The target is ribosomal RNA small subunit methyltransferase D from Gammaproteobacteria, an enzyme that methylates 16S rRNA. The site is a surface made largely of loops, with some helix and strand, where nonpolar patches and exposed backbone lie among charged side chains.

The target sequence, possibly one domain of the protein, is: MPKRSFNQVRIIGGVHRGRKLDFPDLPGLRPTGDRVRETLFNWLQPLIPGARCLDLFAGSGALGLEAASRGAREVVMLDSAVAVTRQLEVNRSLLQLDQLEIVRANALEWLAEQRPSRSFDLVFLDPPFADDLLAESCHLLQAQDWLANDARVYLEDDAGRDFPALPENWELLKEKKTGQVRYGLARFSIP

The starting design, a 63-residue minibinder, is: QPYTLLSNPAARQLYAEMLQRAYEAAGEQDRRDRRRGRKPDRPRNISRAYREFNDEFDRRVEQ

None of these binders has been made or tested, so structures and binding effects alike are computed.

The binder lays its N-terminal loop near the target's G50 and D121, helix 1 across the target's P49 and G71, and helix 2 along the target's V15, R73 and L95. Each candidate carries substitutions in the binder and is compared with the reference, the best design so far, which is initially the starting design.

The first candidate is L6→P/P43→L/N54→A/D58→E. In the reference, L6 rests on the target's L47 and D121 and P43 on its L95, while N54 touches its R73 and D58 forms a salt bridge with that arginine. This variant is thought to leave the binder far less able to bind. No reliable pose emerges, and with both the loop and helix 2 altered, no single substitution can be blamed.

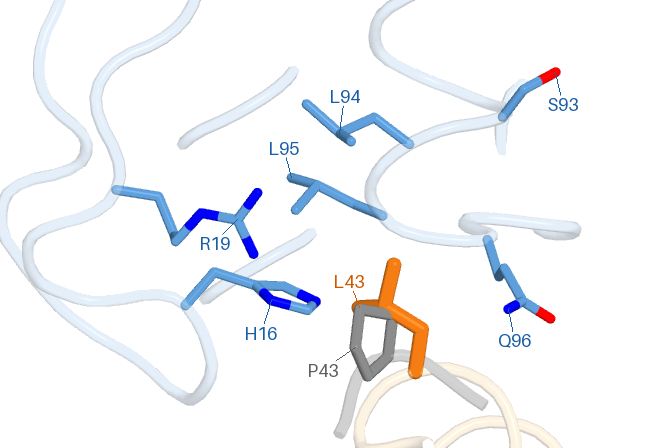
P43→L, overlaid on the earlier pose near target R19, L94 and L95, with the old side chain gray, the new one orange and target residues blue. Only one of the repeated predictions is pictured each time, with dashes for its possible hydrogen bonds; a bond that most other predictions lack is treated as absent in the text.

L6→S on its own changes the loop leucine lying against the target's L47 and D121. The predicted affinity rises, and this becomes the reference. S6 hydrogen-bonds to the target's D121 through backbone and side chain, and to the backbone of its N149. Elsewhere, binder L19 gains contact with target P49, and binder N54 hydrogen-bonds to target R73. A small hydroxyl probably suits the neighboring carboxylate better than a hydrocarbon does.

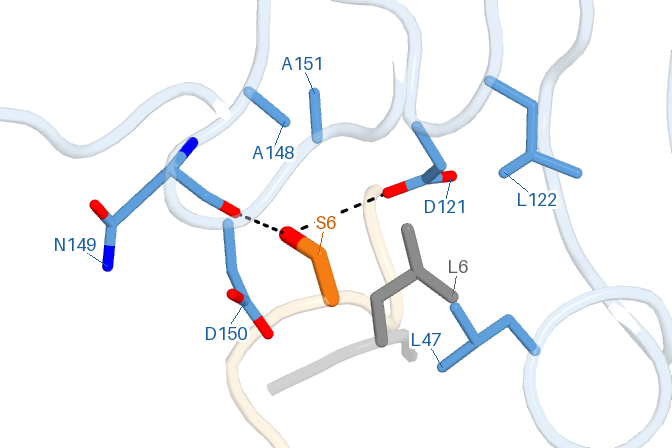
L6→S beside target L47, D121 and N149.

In Q1→W/R12→A/A16→V/R42→L, helix 1 residues R12 and A16 start out against the target's L47 and P49, respectively, while Q1 and R42 only graze its R118 and V15. The binder's modelled hold loosens greatly. The complex has no dependable geometry. The helix 1 changes are plausible causes, since they alter real packing, but neither is isolated.

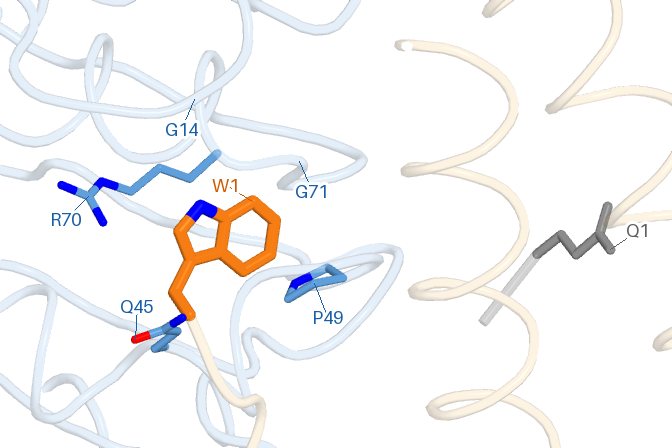
Q1→W, overlaid on the earlier pose, with target Q45, P49 and R70.

Next is R12→E/Y23→L/D41→G/Y50→L. R12 lies on the target's L47, Y23 covers its V15, D41 brushes its Q96, and Y50 hydrogen-bonds to its A72 backbone. The interface is expected to become much weaker. The binder finds no convincing placement, perhaps because a charge reversal and the loss of both rings disturb too much at once.

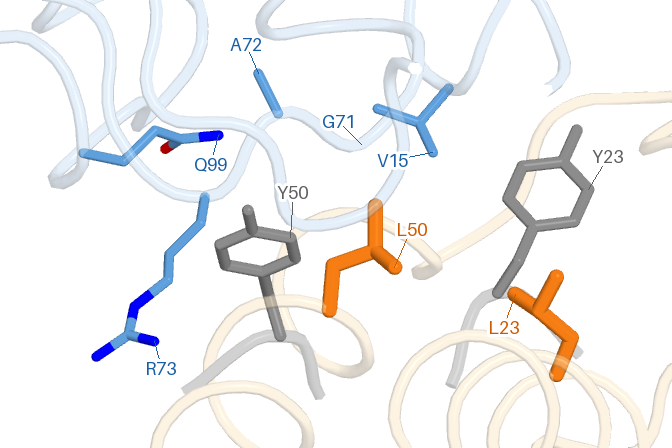
Y50→L and Y23→L near target V15, A72 and R73.

L5→I changes the loop residue that sits on the target's G50. The variant is predicted to bind about as well, and the reference stays. I5 covers the same glycine, suggesting that the branching of the side chain matters little here.

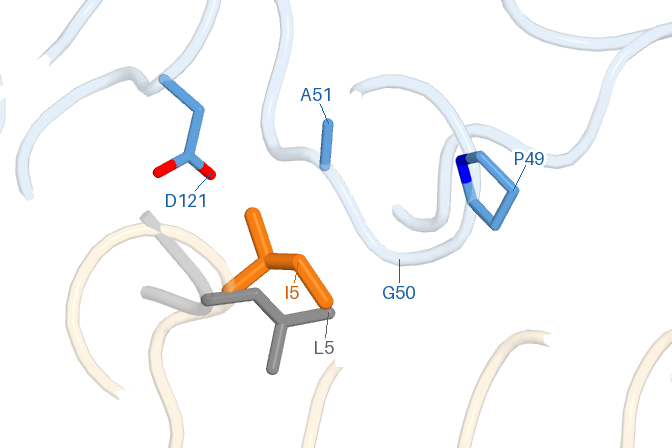
L5→I beside target P49 and G50.

L19→N replaces a helix 1 leucine packed against the target's P49 and G71. The computed affinity falls steeply. N19 leaves P49 and scarcely reaches G71, and binder N54 loses its hydrogen bond to target R73. The patch probably needs a nonpolar cover, which a polar amide supplies poorly.

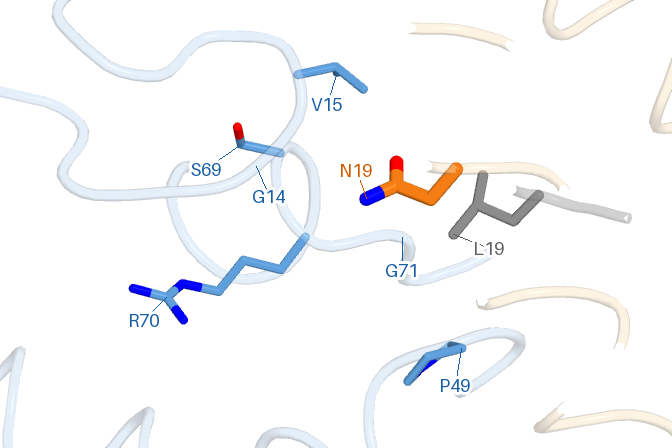
L19→N among target P49, R70 and G71.

F53→M alters a helix 2 residue with no lasting contact to the target. The predicted hold tightens, and the reference now carries M53 along with S6. The methionine makes no lasting contact either, although binder S6 trades its bond to the target's N149 backbone for packing on its D150. The contacts do not explain the gain; packing within the binder may be involved.

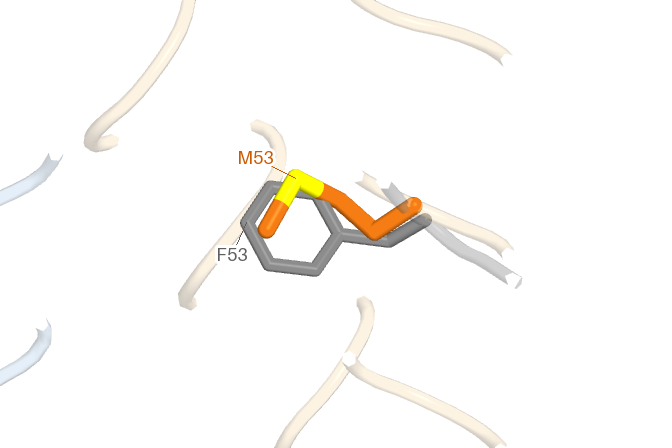
F53→M, with no target residue close enough to draw.

R44→Q changes a helix 2 arginine that only skims the target's Q96. The modelled interface becomes neither stronger nor weaker, so the reference is kept. Q44 skims the same residue, and the positive charge seems to contribute little.

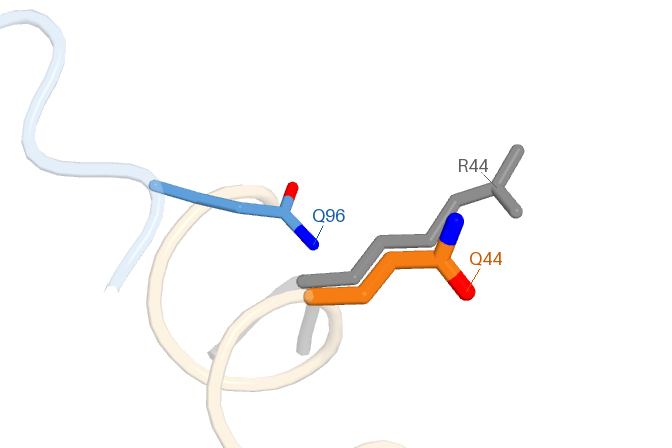
R44→Q near target Q96.

Y3→P/S7→V/Y50→F/N54→D spans the loop and helix 2. Y3 has no persistent partner and S7 grazes the target's N149, whereas Y50 hydrogen-bonds to the backbone of its G71 and A72, and N54 bonds to and packs on its R73. This variant is thought to be far less able to bind. F50, lacking the hydroxyl, loses those bonds and just brushes target V15, and binder S6 leaves target D150. D54 forms a salt bridge with target R73, so an attractive new contact need not mean a better design.

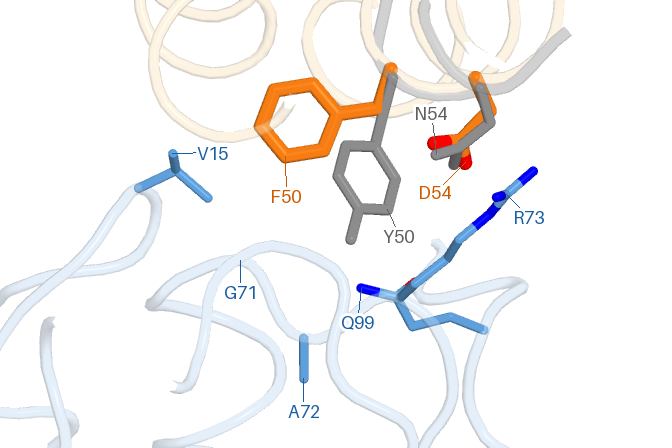
Y50→F and N54→D near target G71, A72 and R73.

With L5→N/R12→K/Y15→S/I46→L, every position involved packs on the target: L5 on its G50, R12 on its L47, Y15 on its P49, G50 and R73, and I46 on its V15. The predicted affinity drops sharply. No credible pose remains. Making positions 5 and 15 small and polar may uncover the target's P49 and G50, though the effects cannot be separated.

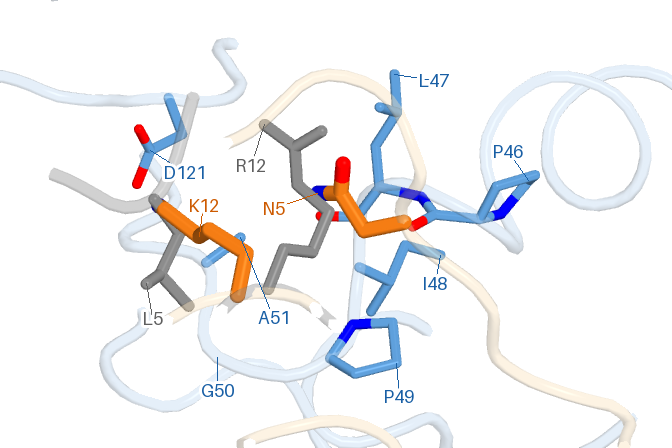
L5→N and R12→K, overlaid on the earlier pose, by target L47, P49 and G50.

In D41→P/R44→K/Y50→I/N54→R, the outgoing D41 and R44 lightly touch the target's Q96, Y50 bonds to its G71 and A72 backbone, and N54 engages its R73. The computed hold is essentially unchanged, and the reference stands. P41 and I50 make no sustained contact, K44 still grazes target Q96, and R54 only brushes target R73, D98 and Q99. The hydrogen bonds of Y50 and N54 therefore look dispensable, at least in this combination, which cautions against blaming the earlier losses on Y50 alone.

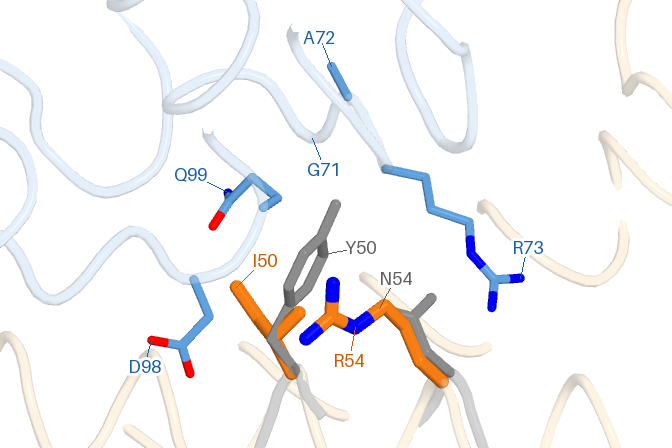
N54→R and Y50→I near target A72, R73 and D98.

Y15→F removes the hydroxyl from the helix 1 ring lying across the target's P49, G50 and R73. The interface is predicted to weaken. F15 keeps those contacts, but packing is lost between binder S6 and target D150, and between binder N54 and target R73. The hydroxyl may help seat the binder, although no hydrogen bond from it is evident.

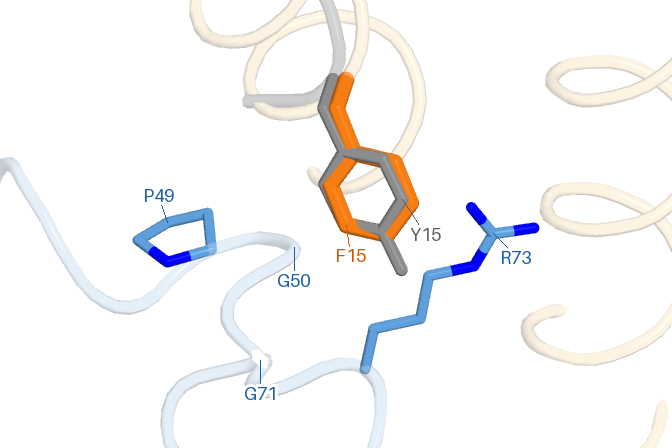
Y15→F against target P49, G50 and R73.

Then comes S7→N/A16→V/N54→D/F57→L. S7 is at the fringe of the target's N149, A16 sits on its P49, N54 bonds to its R73, and F57 just reaches that arginine. The variant is expected to bind far less well. Its placement is uncertain. A16→V and N54→D have each appeared in another unfavorable combination, which makes them suspects without establishing a cause.

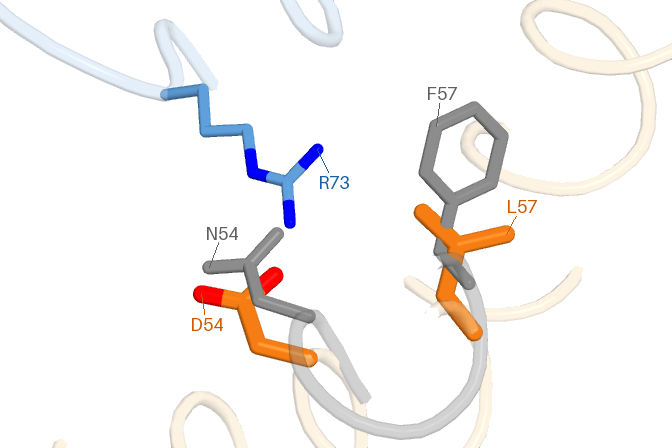
N54→D and F57→L beside target R73.

R51→I changes the helix 2 arginine that forms a salt bridge with the target's D98. The predicted affinity stays about where it was, as does the reference. I51 hardly touches D98, while binder Y50 gains a hydrogen bond to the backbone of target R73. Either that compensates, or the salt bridge is worth little, as is common for those exposed to water.

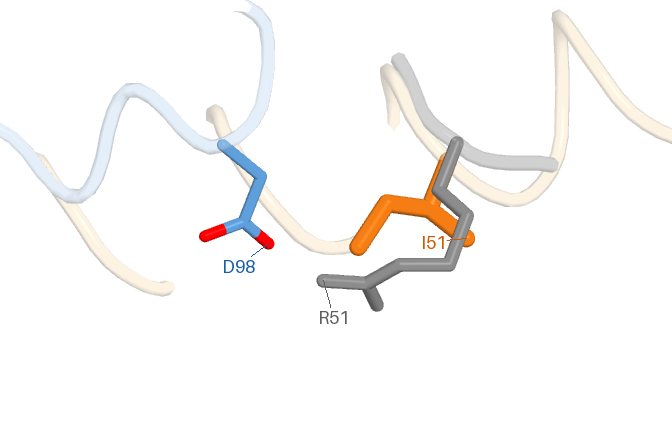
R51→I near target D98.

A16→D puts a carboxylate where a methyl group meets the target's P49. The modelled hold is much the same, and the substitution is not carried forward. D16 makes only slight contact with P49. Binder R12 now bonds to that proline's backbone and binder Y50 packs on target R73, while the binder's loop loses contacts with target G50, D121 and D150. The gains and losses may roughly cancel.

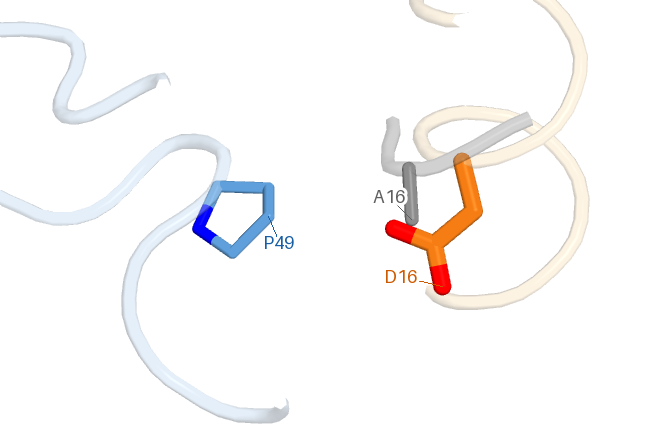
A16→D beside target P49.

Y15→L swaps the ring over the target's P49, G50 and R73 for an aliphatic side chain. The computed interface becomes much weaker. No trustworthy pose is found. Since phenylalanine keeps the packing and costs less, a broad, flat ring appears to matter more than hydrophobicity alone.

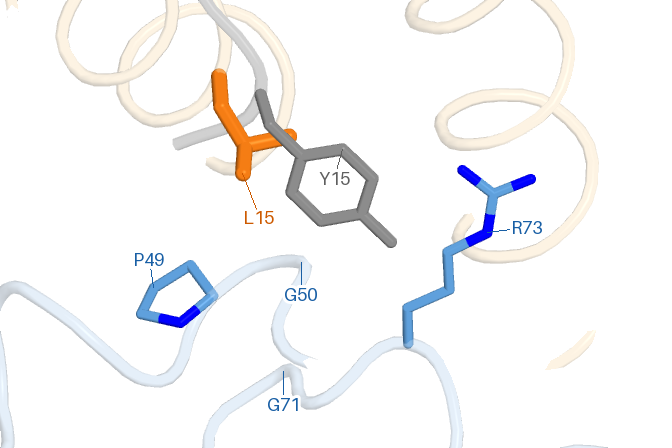
Y15→L near target P49, G50 and R73.

In Y3→H/S7→A/P43→E/R44→Q, the main existing contact is P43, on the target's L95 and Q96. Y3 has no regular partner, and S7 and R44 skim the target's N149 and Q96. This variant is thought to be much less able to bind. E43 keeps the packing and adds a salt bridge to target R19, H3 brushes target R52, A7 makes no lasting contact, and binder S6 leaves target D150. These contacts hardly account for the loss. R44→Q is neutral alone, so suspicion falls on the others, perhaps on losing the rigid proline early in helix 2.

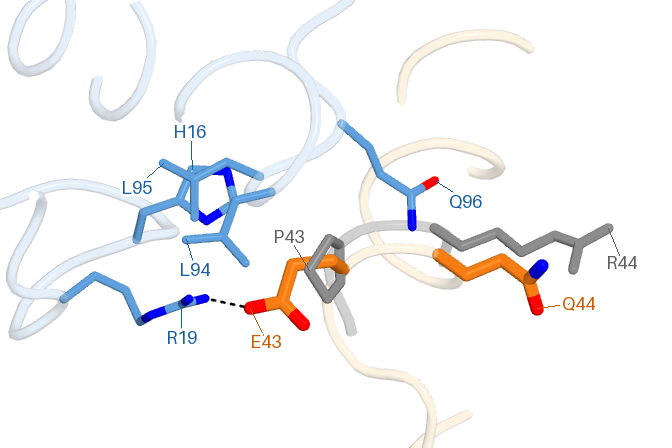
P43→E and R44→Q near target R19, L95 and Q96.

T4→A/L5→I/S7→G/E52→A mostly concerns the loop, where T4 rests on the target's A148, L5 covers its G50 and S7 grazes its N149; E52, in helix 2, has no stable contact. The predicted affinity rises, making this the reference. A4, G7 and A52 have no steady partners and I5 stays on target G50, but binder Y3 now hydrogen-bonds to the G50 backbone and packs on target G50 and R52. Binder S6 and P43 give up packing on target D150 and Q96, respectively. Smaller loop residues may let Y3 settle onto the surface, though no single substitution earns the credit, and L5→I is neutral alone.

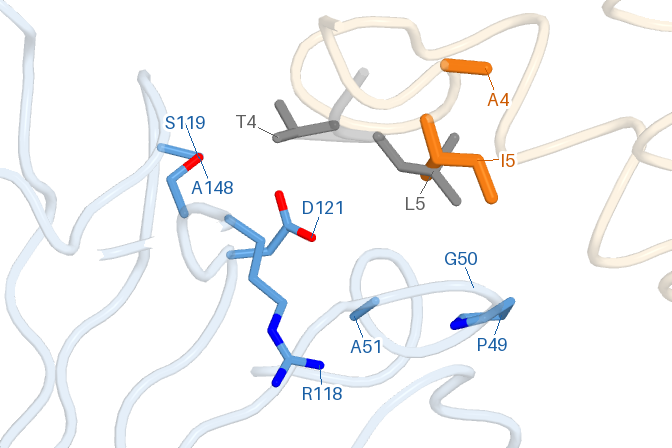
L5→I and T4→A near target G50, D121 and A148.

The best design overall carries T4→A/L5→I/L6→S/S7→G/E52→A/F53→M. Its interface is modelled with confidence, and it is predicted to bind far better than the starting design.

Its sequence is: QPYAISGNPAARQLYAEMLQRAYEAAGEQDRRDRRRGRKPDRPRNISRAYRAMNDEFDRRVEQ

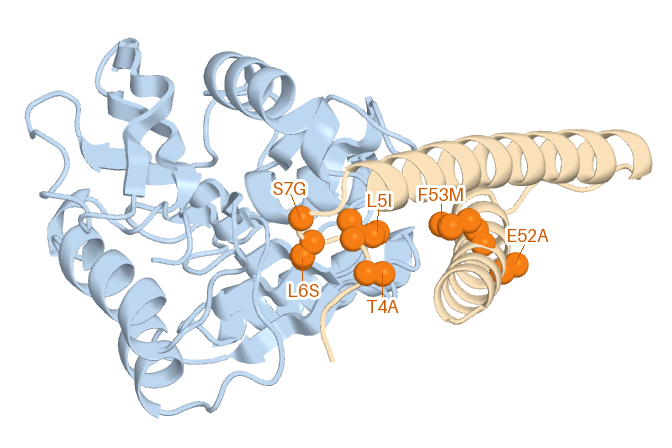
The final complex, with the target pale blue, the binder pale orange and side chains that differ from the start as orange spheres.

What the predictions favor most clearly is good cover for the target's P49, G50 and G71: tyrosine at binder position 15 and a nonpolar side chain such as leucine at 19. The binder's loop does best with serine at 6, hydrogen-bonding to target D121, and accepts leucine or isoleucine at 5. The best design also seats Y3 on target G50 and R52, with small residues at 4 and 7. Methionine is preferred to phenylalanine at binder position 53, away from the target.

Binder R12 on target L47, binder Y23 and I46 on target V15, binder P43 on target L95 and binder D58 paired with target R73 are prudent to keep, although none is varied alone. Binder positions 16, 44 and 51 tolerate some change, as do 50 and 54 in one combination. The predictions argue against losing the ring or hydroxyl at binder position 15, putting a polar amide at 19, changing several packing residues at once, or judging a design by a new salt bridge.